Researcher: The target is a DUF7674 domain-containing protein from Paenibacillaceae.

Target sequence: MDYEELINYLLIQFPSLKEEYLENEHMHGLPHCVYETILVPEIEVWCKTKNDNNLVKLSDFLEELLLSDDSKIKEVVNVSVLEPIVLGSKDIIPYLSRHLHEVSQQELDYWQKRYSINDN

Starting minibinder: MSEEEEKEERLKALRIAAKKALQEYVKEMDSHVLFLAQKYIMRTEDEEALKEMIKILEEEKDIEKLQEKLKKLMKENPPEIGFDPEALQ

Backbone model:
Amino acid sequence: MDYEELINYLLIQFPSLKEEYLENEHMHGLPHCVYETILVPEIEVWCKTKNDNNLVKLSDFLEELLLSDDSKIKEVVNVSVLEPIVLGSKDIIPYLSRHLHEVSQQELDYWQKRYSINDN
Amino acid sequence: MSEEEEKEERLKALRIAAKKALQEYVKEMDSHVLFLAQKYIMRTEDEEALKEMIKILEEEKDIEKLQEKLKKLMKENPPEIGFDPEALQ
Repeated sequence: MDYEELINYLLIQFPSLKEEYLENEHMHGLPHCVYETILVPEIEVWCKTKNDNNLVKLSDFLEELLLSDDSKIKEVVNVSVLEPIVLGSKDIIPYLSRHLHEVSQQELDYWQKRYSINDN
Repeated sequence: MSEEEEKEERLKALRIAAKKALQEYVKEMDSHVLFLAQKYIMRTEDEEALKEMIKILEEEKDIEKLQEKLKKLMKENPPEIGFDPEALQ
């Protein structure tokens, strides 16, 4: 799988996202926009509604992408999924982390450290 | 409508327009520049920078000059967070 297949792969794995993708033609061919604008809000919904079936499927999906040899695929996961969650959806991180596999959790930890709000 | 709500609506419209303009280059543009442009569109709150990005994408027909203008714009007008201007080197 390569970068150009990321949108199709997402929609195959999560068919419920297809309607919103089709309604938003300005994102066609832009995987970073699709992942950040369509997938991330659904991750928030799944965490808040405790939809564990989708979160297990998501965790497998993210880990598979992060194990890719293609740095562009890893970039989409890091900067269009994990980074936006840290920047705008911190409240779901404890629940999401229950499902994340090793590499996904390591990358999420990196972003949390980078945008730490410790004593700032 | 508050001033803040009007700004948010203008930003939303500018981001949509920028994404539409960027779509025309999905096949031609270097994948790294395409990645940075997508991230920039989603992270910047600078309305004038978005207008300039749209102008570059619509008016510059030489793909190499287009990419150099985009990289310069993004480097000179970085979003406050979520964007690494050093990645443009």

Every structure and binding outcome here is a computed prediction, with nothing measured in an experiment.

Does Ser31→Asp make the binder stickier in the predictions?

Modeller: Yes, it is predicted to be much stickier. Ser31, on the binder's second helix, only grazes the target's Lys72. Aspartate rests against that lysine and forms a salt bridge, which probably explains the gain. This candidate becomes the template, the design that further changes build on.

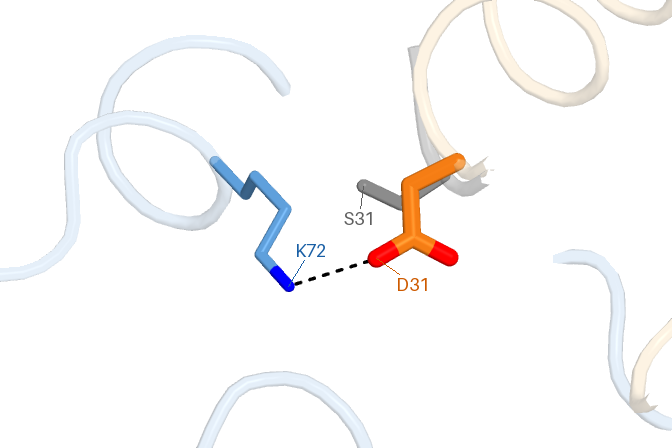
Ser31→Asp beside target Lys72, with the old side chain gray, the new one orange and the target blue. Dashes in these pictures mark polar contacts in a single prediction; the text follows the consensus of the predictions, so the two can differ.

Researcher: Is the Lys39→Leu candidate predicted to bind less or more avidly than the template?

Modeller: Less avidly. Lys39, also on the second helix, lies against target Val79 and pairs with Glu83. Leucine keeps the greasy contact but has no charge for the salt bridge. Binder Gln38 gains hydrogen bonds to target Tyr3 and His32, apparently too little to compensate. Lys39 stays.

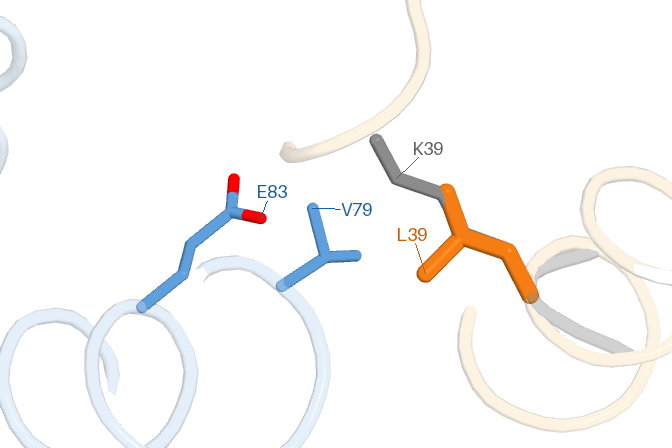
Lys39→Leu with target Val79 and Glu83.

Researcher: Characterise the effect of Ile16→Val/Lys20→Glu/Arg43→Trp.

Modeller: Very unfavourable: predicted binding suffers badly, and no reliable bound structure emerges. In the template, Ile16 and Lys20 on the first helix touch target His26. Arg43 on the second bridges to target Glu36 and Glu83 and hydrogen-bonds to Val79's backbone. Tryptophan cannot replace those charge pairs, though any of the three changes could contribute.

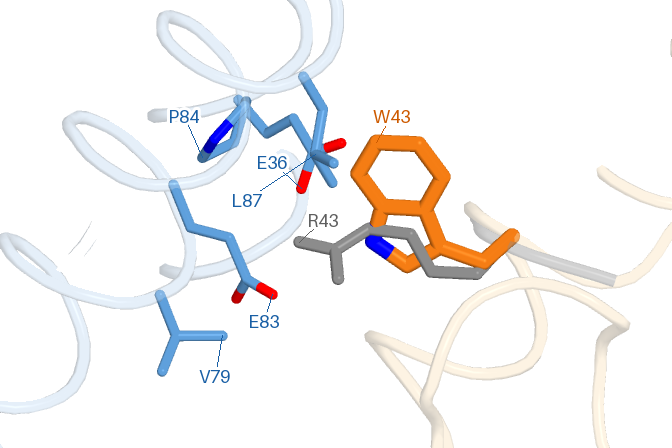
Arg43→Trp overlaid on the template's pose, near target Glu36, Val79 and Glu83.

Researcher: True or false: Lys39→Arg/Arg43→Tyr would cost some binding.

Modeller: True, a large loss is predicted. Arg39 keeps the bridge to target Glu83 and hydrogen-bonds to Val79's backbone. Tyr43 hydrogen-bonds to target Glu36 and touches Leu87, but both of Arg43's salt bridges are gone. Losing a positive charge between two glutamates seems the likelier cause, and neither change is kept.

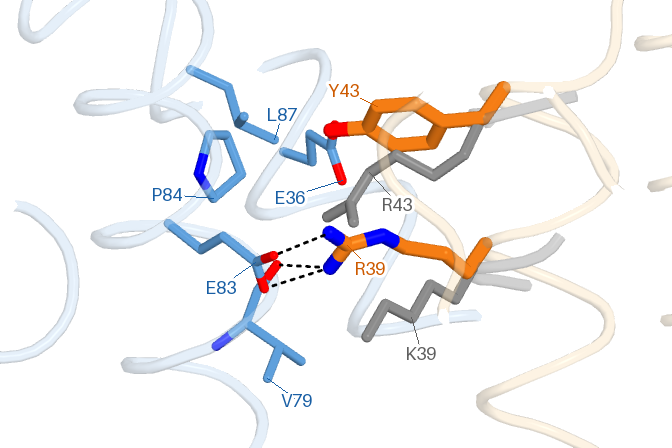
Lys39→Arg/Arg43→Tyr with target Glu36, Val79, Glu83 and Leu87.

Researcher: Does Phe35→Lys/Met42→Leu make it stickier?

Modeller: Yes, stickier by prediction. Both sit on the second helix. Phe35 lies against target His32, Glu75 and Val79, while lysine gives up Val79 and adds a salt bridge to Glu75. Leu42 keeps methionine's contacts with target Cys33 and Glu36 but leaves His32, which binder Lys39 now reaches. The new charge pair may help, but the credit cannot be divided. Both changes enter the template.

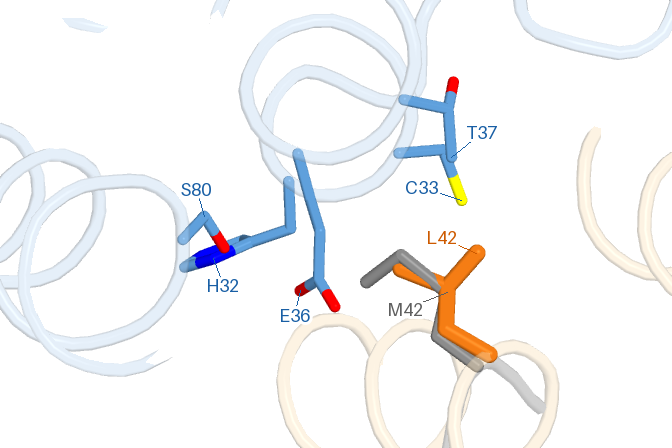
Met42→Leu among target His32, Cys33, Glu36 and Thr37.

Researcher: Would Lys19→Arg/Lys39→Gln/Leu88→Phe bind less or more avidly?

Modeller: Far less avidly, the prediction says. Arg19 on the first helix retains contact with target His26, Leu30 and Cys33 and adds a hydrogen bond to His26. Phe88, in the binder's tail, extends leucine's contact with target Val79 to Asn78 and Trp111. But Lys39, which in this template pairs with target Glu36 and touches His32 and Val79, becomes a neutral glutamine that only brushes Val79 and Glu83. That loss plausibly outweighs the additions.

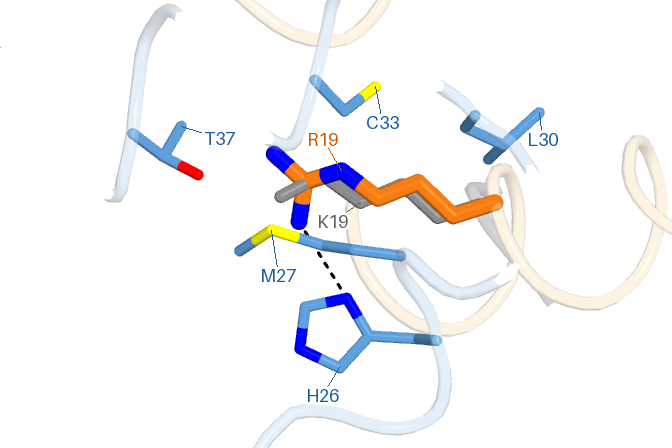
Lys19→Arg with target His26, Leu30 and Cys33.

Researcher: How would you characterise Glu8→Lys/Gln23→Arg/Arg43→Lys?

Modeller: As strongly unfavourable for predicted binding, with no dependable placement on the target. Glu8 has no lasting contact to lose. Gln23, on the first helix, hydrogen-bonds to the backbone of target Glu25 and His28, a fit that the longer arginine may spoil. Lys43 keeps the charge that pairs with target Glu36, but has less reach and fewer hydrogen-bond donors than arginine. Either could be responsible.

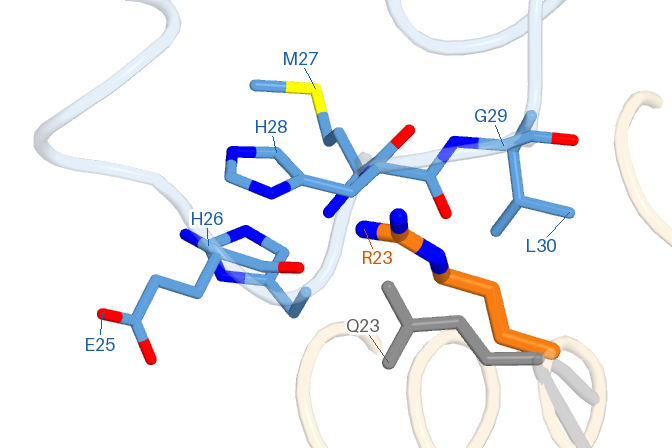
Gln23→Arg overlaid on the template's pose, beside target Glu25, His26, His28 and Leu30.

Researcher: True or false: Val26→Ile/Lys35→Met/Ala87→Lys would cost some binding.

Modeller: False, it is predicted to gain. On the first helix, Val26 scarcely reaches target Gly29 and Leu30, whereas the larger isoleucine settles against both. Met35 keeps contact with target His32 and Glu75, without the salt bridge. Binder Leu42 picks up target Thr37, and Lys39 leaves His32. In the tail, Lys87 replaces a lightly touching alanine and sits near target Arg114, an unpromising meeting of like charges. Better nonpolar packing may explain the gain, and all three changes join the template.

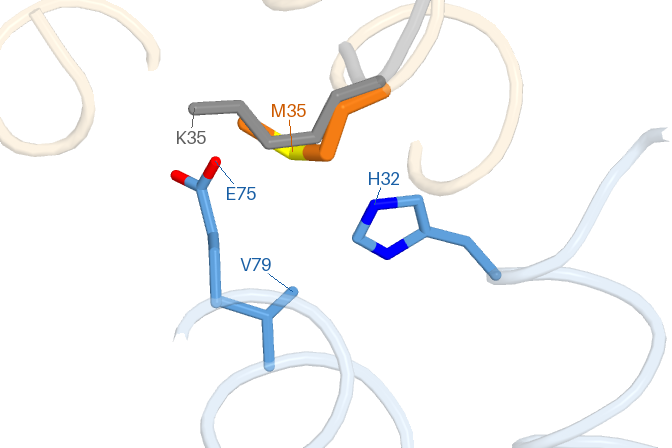
Lys35→Met with target His32, Glu75 and Val79.

Researcher: Is the binder stickier with Lys69→Met/Ile81→Lys/Gln89→Asn?

Modeller: No, it is predicted to be less sticky. Positions 69 and 89 make no persistent contact before or after. Ile81, in the tail, rests on target Leu87, while lysine lies against Tyr110 instead. Giving up that hydrophobic pairing is a plausible cause, though it is not isolated here.

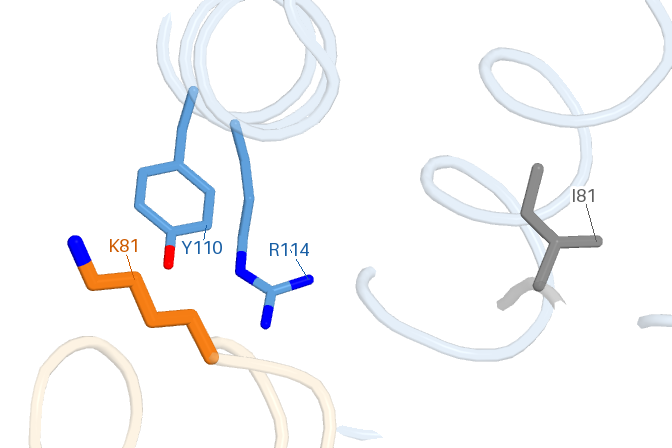
Ile81→Lys near target Tyr110 and Arg114, with the old binder overlaid on the new pose.

Researcher: Does Met35→Lys alone bind less or more avidly?

Modeller: Far less avidly in the prediction, which finds no trustworthy complex. Methionine's contacts with target His32 and Glu75 evidently matter in this template. Yet lysine paired with Glu75 in an earlier improved candidate, when the binder still had Val26 and Ala87. Its effect seems to depend on the rest of the binder, in a way the contacts don't explain. Met35 stays.

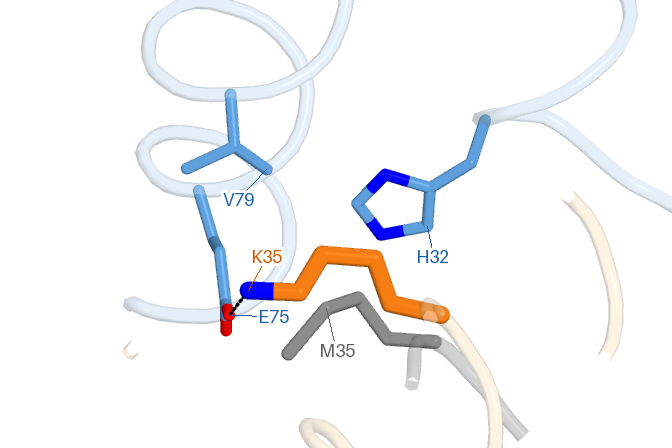
Met35→Lys with target His32, Glu75 and Val79.

Researcher: Characterise Met35→Lys/Lys39→Leu/Ile81→Lys.

Modeller: Very unfavourable: predicted binding falls sharply, and the binder finds no convincing position. The changes disturb contacts with target His32 and Glu75, the bridge to Glu83 and the packing on Leu87. Lys35 alone already does comparable harm, so this says little about the other two.

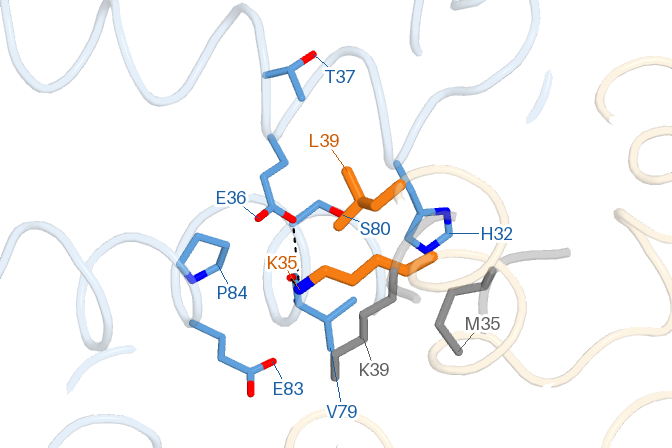
Met35→Lys/Lys39→Leu near target His32, Glu36, Val79 and Glu83.

Researcher: True or false: Lys19→Tyr/Gln23→Tyr would give up some binding.

Modeller: True, and the predicted loss is large. Tyr19 touches target His26, Leu30 and Cys33, just as lysine does. Tyr23 only leans on target His28, without glutamine's hydrogen bonds to the backbone of Glu25, His26 and His28. Binder Leu22 also loses target Leu30, and Gln38 loses its packing on Cys33. A bulky ring at 23 probably fits this backbone poorly compared with a slim amide.

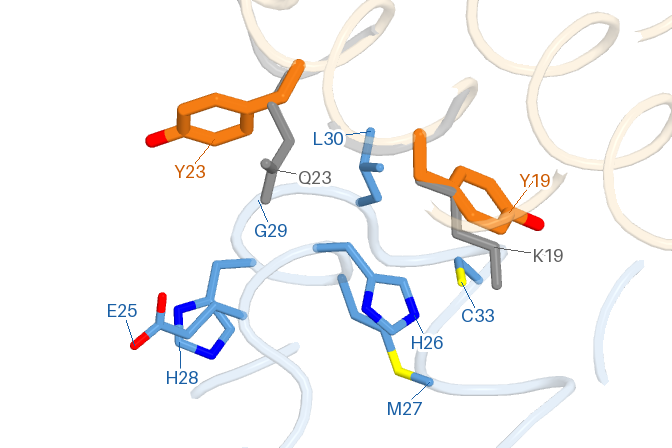
Lys19→Tyr/Gln23→Tyr with target Glu25, His26, His28, Leu30 and Cys33.

Researcher: Does Ile81→Glu make it stickier?

Modeller: No, much less sticky by prediction. Glutamate loses isoleucine's contact with target Leu87 and finds no stable partner. The binder shifts, with its first helix gaining contacts on target Tyr3, Glu25 and His26 while Lys19, Lys20 and Leu22 each lose one. Together with the lysine candidates, this suggests that a hydrophobic residue at 81 helps hold the binder in place.

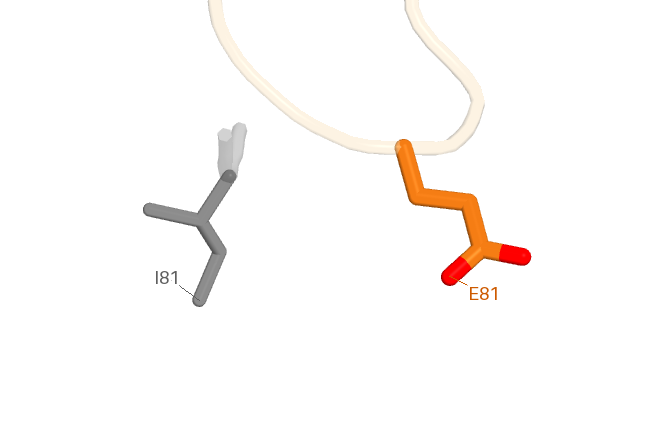
Ile81→Glu, with the old binder overlaid on the new pose and no target residue near enough to draw.

Researcher: Would Leu22→Tyr/Arg43→Lys bind less or more avidly?

Modeller: It is expected to bind far less avidly, and its placement is unresolved. Leu22, on the first helix, meets target Leu30, where tyrosine may be too bulky. Lysine at 43 may be unable to span target Glu36, Glu83 and the Val79 backbone as arginine does. The two effects cannot be separated.

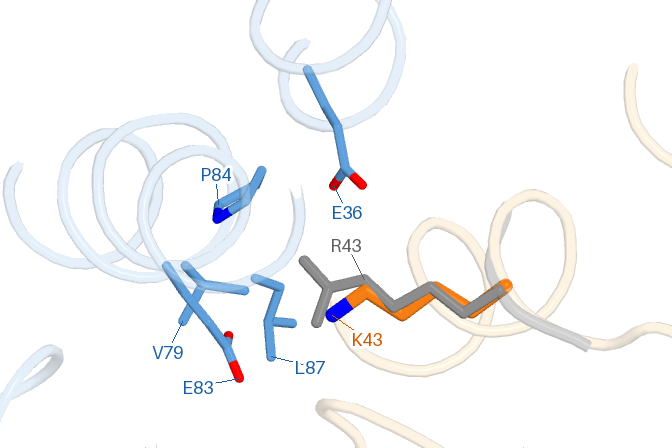
Arg43→Lys overlaid on the template's pose, near target Glu36, Val79 and Glu83.

Researcher: What is the effect of Glu80→Lys?

Modeller: Neutral: predicted binding is about the same. Neither side chain at this tail position keeps in contact with the target, which may be why reversing the charge matters so little, even next to Ile81. The template keeps Glu80.

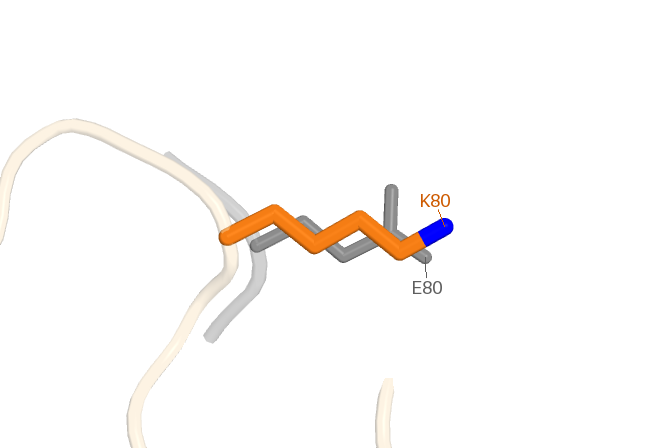
Glu80→Lys, with no target residue near enough to draw.

Researcher: True or false: Met35→Gln would cost some binding.

Modeller: True, a great deal is predicted to be lost. Glutamine still touches target His32 but trades Glu75 for Val79, and binder Lys39 loses its own contact with Val79. Glutamine is close to methionine in size, so this template seems to prefer a nonpolar side chain here.

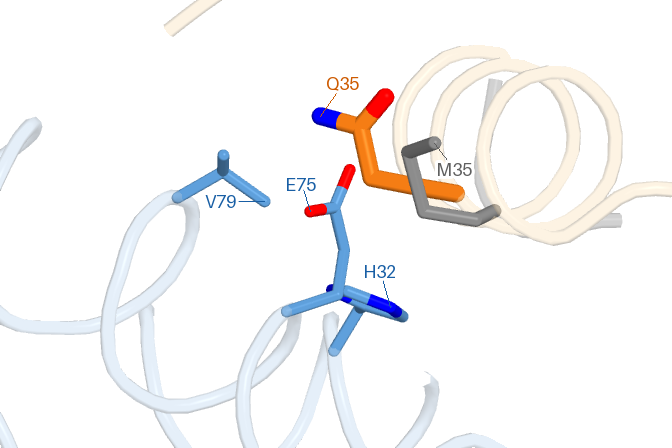
Met35→Gln with target His32, Glu75 and Val79.

Researcher: Does Gln38→Lys/Arg43→Tyr make it stickier?

Modeller: No, it is modelled as far less sticky. Gln38, on the second helix, nestles against target Leu30, His32 and Cys33 and hydrogen-bonds to the backbone of the latter two. Lysine merely skims Cys33. Tyr43 touches target Leu87 in place of arginine's salt bridges. The binder shifts, and its Ile16 and Lys19 come away from target His26. Removing both polar anchors probably lets it slide.

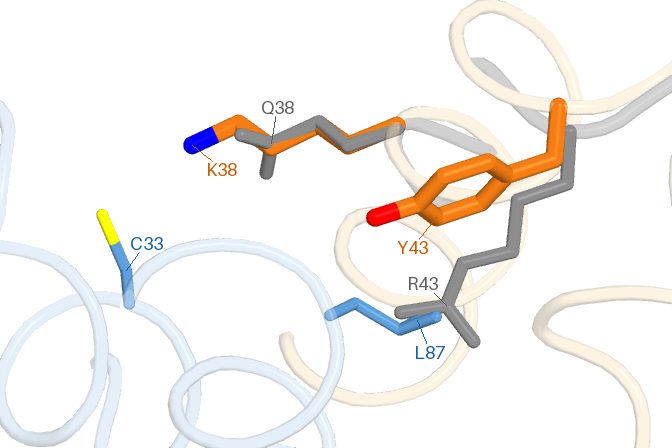
Gln38→Lys/Arg43→Tyr near target Cys33 and Leu87, with the old binder overlaid on the new pose.

Researcher: Is Ile26→Val/Arg43→Tyr expected to bind less or more avidly?

Modeller: Far less avidly. The binder moves, and Val26 meets target Tyr3 instead of Gly29 and Leu30. Tyr43 hydrogen-bonds to target Glu36 but forms no salt bridge, and binder Lys19, Lys20 and Leu22 each lose a contact. Valine served in earlier templates, so suspicion falls more on the loss of Arg43.

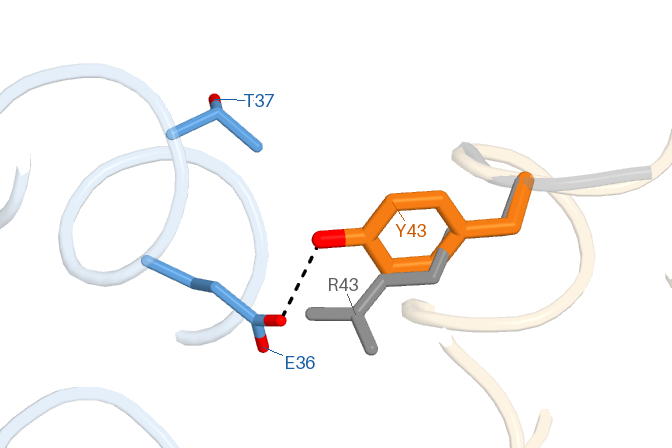
Arg43→Tyr near target Glu36 and Thr37, with the old binder overlaid on the new pose.

Researcher: Which design comes out best overall?

Modeller: The template carrying Val26→Ile/Ser31→Asp/Phe35→Met/Met42→Leu/Ala87→Lys. It is predicted to bind far better than the starting design, with a confidently modelled interface.

Its sequence is: MSEEEEKEERLKALRIAAKKALQEYIKEMDDHVLMLAQKYILRTEDEEALKEMIKILEEEKDIEKLQEKLKKLMKENPPEIGFDPEKLQ

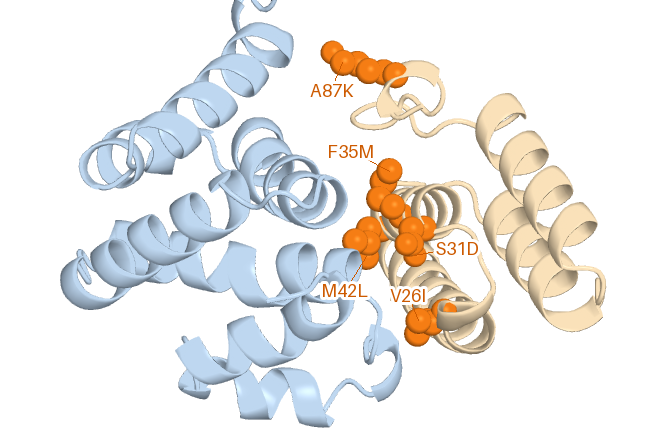
The whole complex, with the target pale blue, the binder pale orange and side chains that differ from the start as orange spheres.

Researcher: What does this target want from a binder?

Modeller: The predictions favour complementary charges along the binder's second helix: Asp31 for target Lys72, Lys39 for Glu83, and Arg43 for Glu36 and Glu83. Single changes support the first two. Arg43 is never replaced alone, but every candidate lacking it fares far worse, even with lysine there.

They also favour glutamines at binder positions 23 and 38, whose amides hydrogen-bond to the target's backbone around His26 and Cys33. Nonpolar side chains supply much of the rest: Leu22 and Ile26 at target Leu30, Met35 at His32 and Glu75, Leu42 at Cys33, and Ile81 at Leu87. Binder Ile16, Lys19 and Lys20 cover target His26, and Asp84 pairs with Arg114. Lys87 comes along with other changes and has no demonstrated benefit of its own.

The predictions argue against removing the positive charge at 39 or 43, putting a charge at 81, or using lysine or glutamine at 35 in this design. Less certainly, they discourage bulky residues at 22 and 23 and lysine at 38. Added contacts elsewhere repeatedly fail to make up for a lost anchor.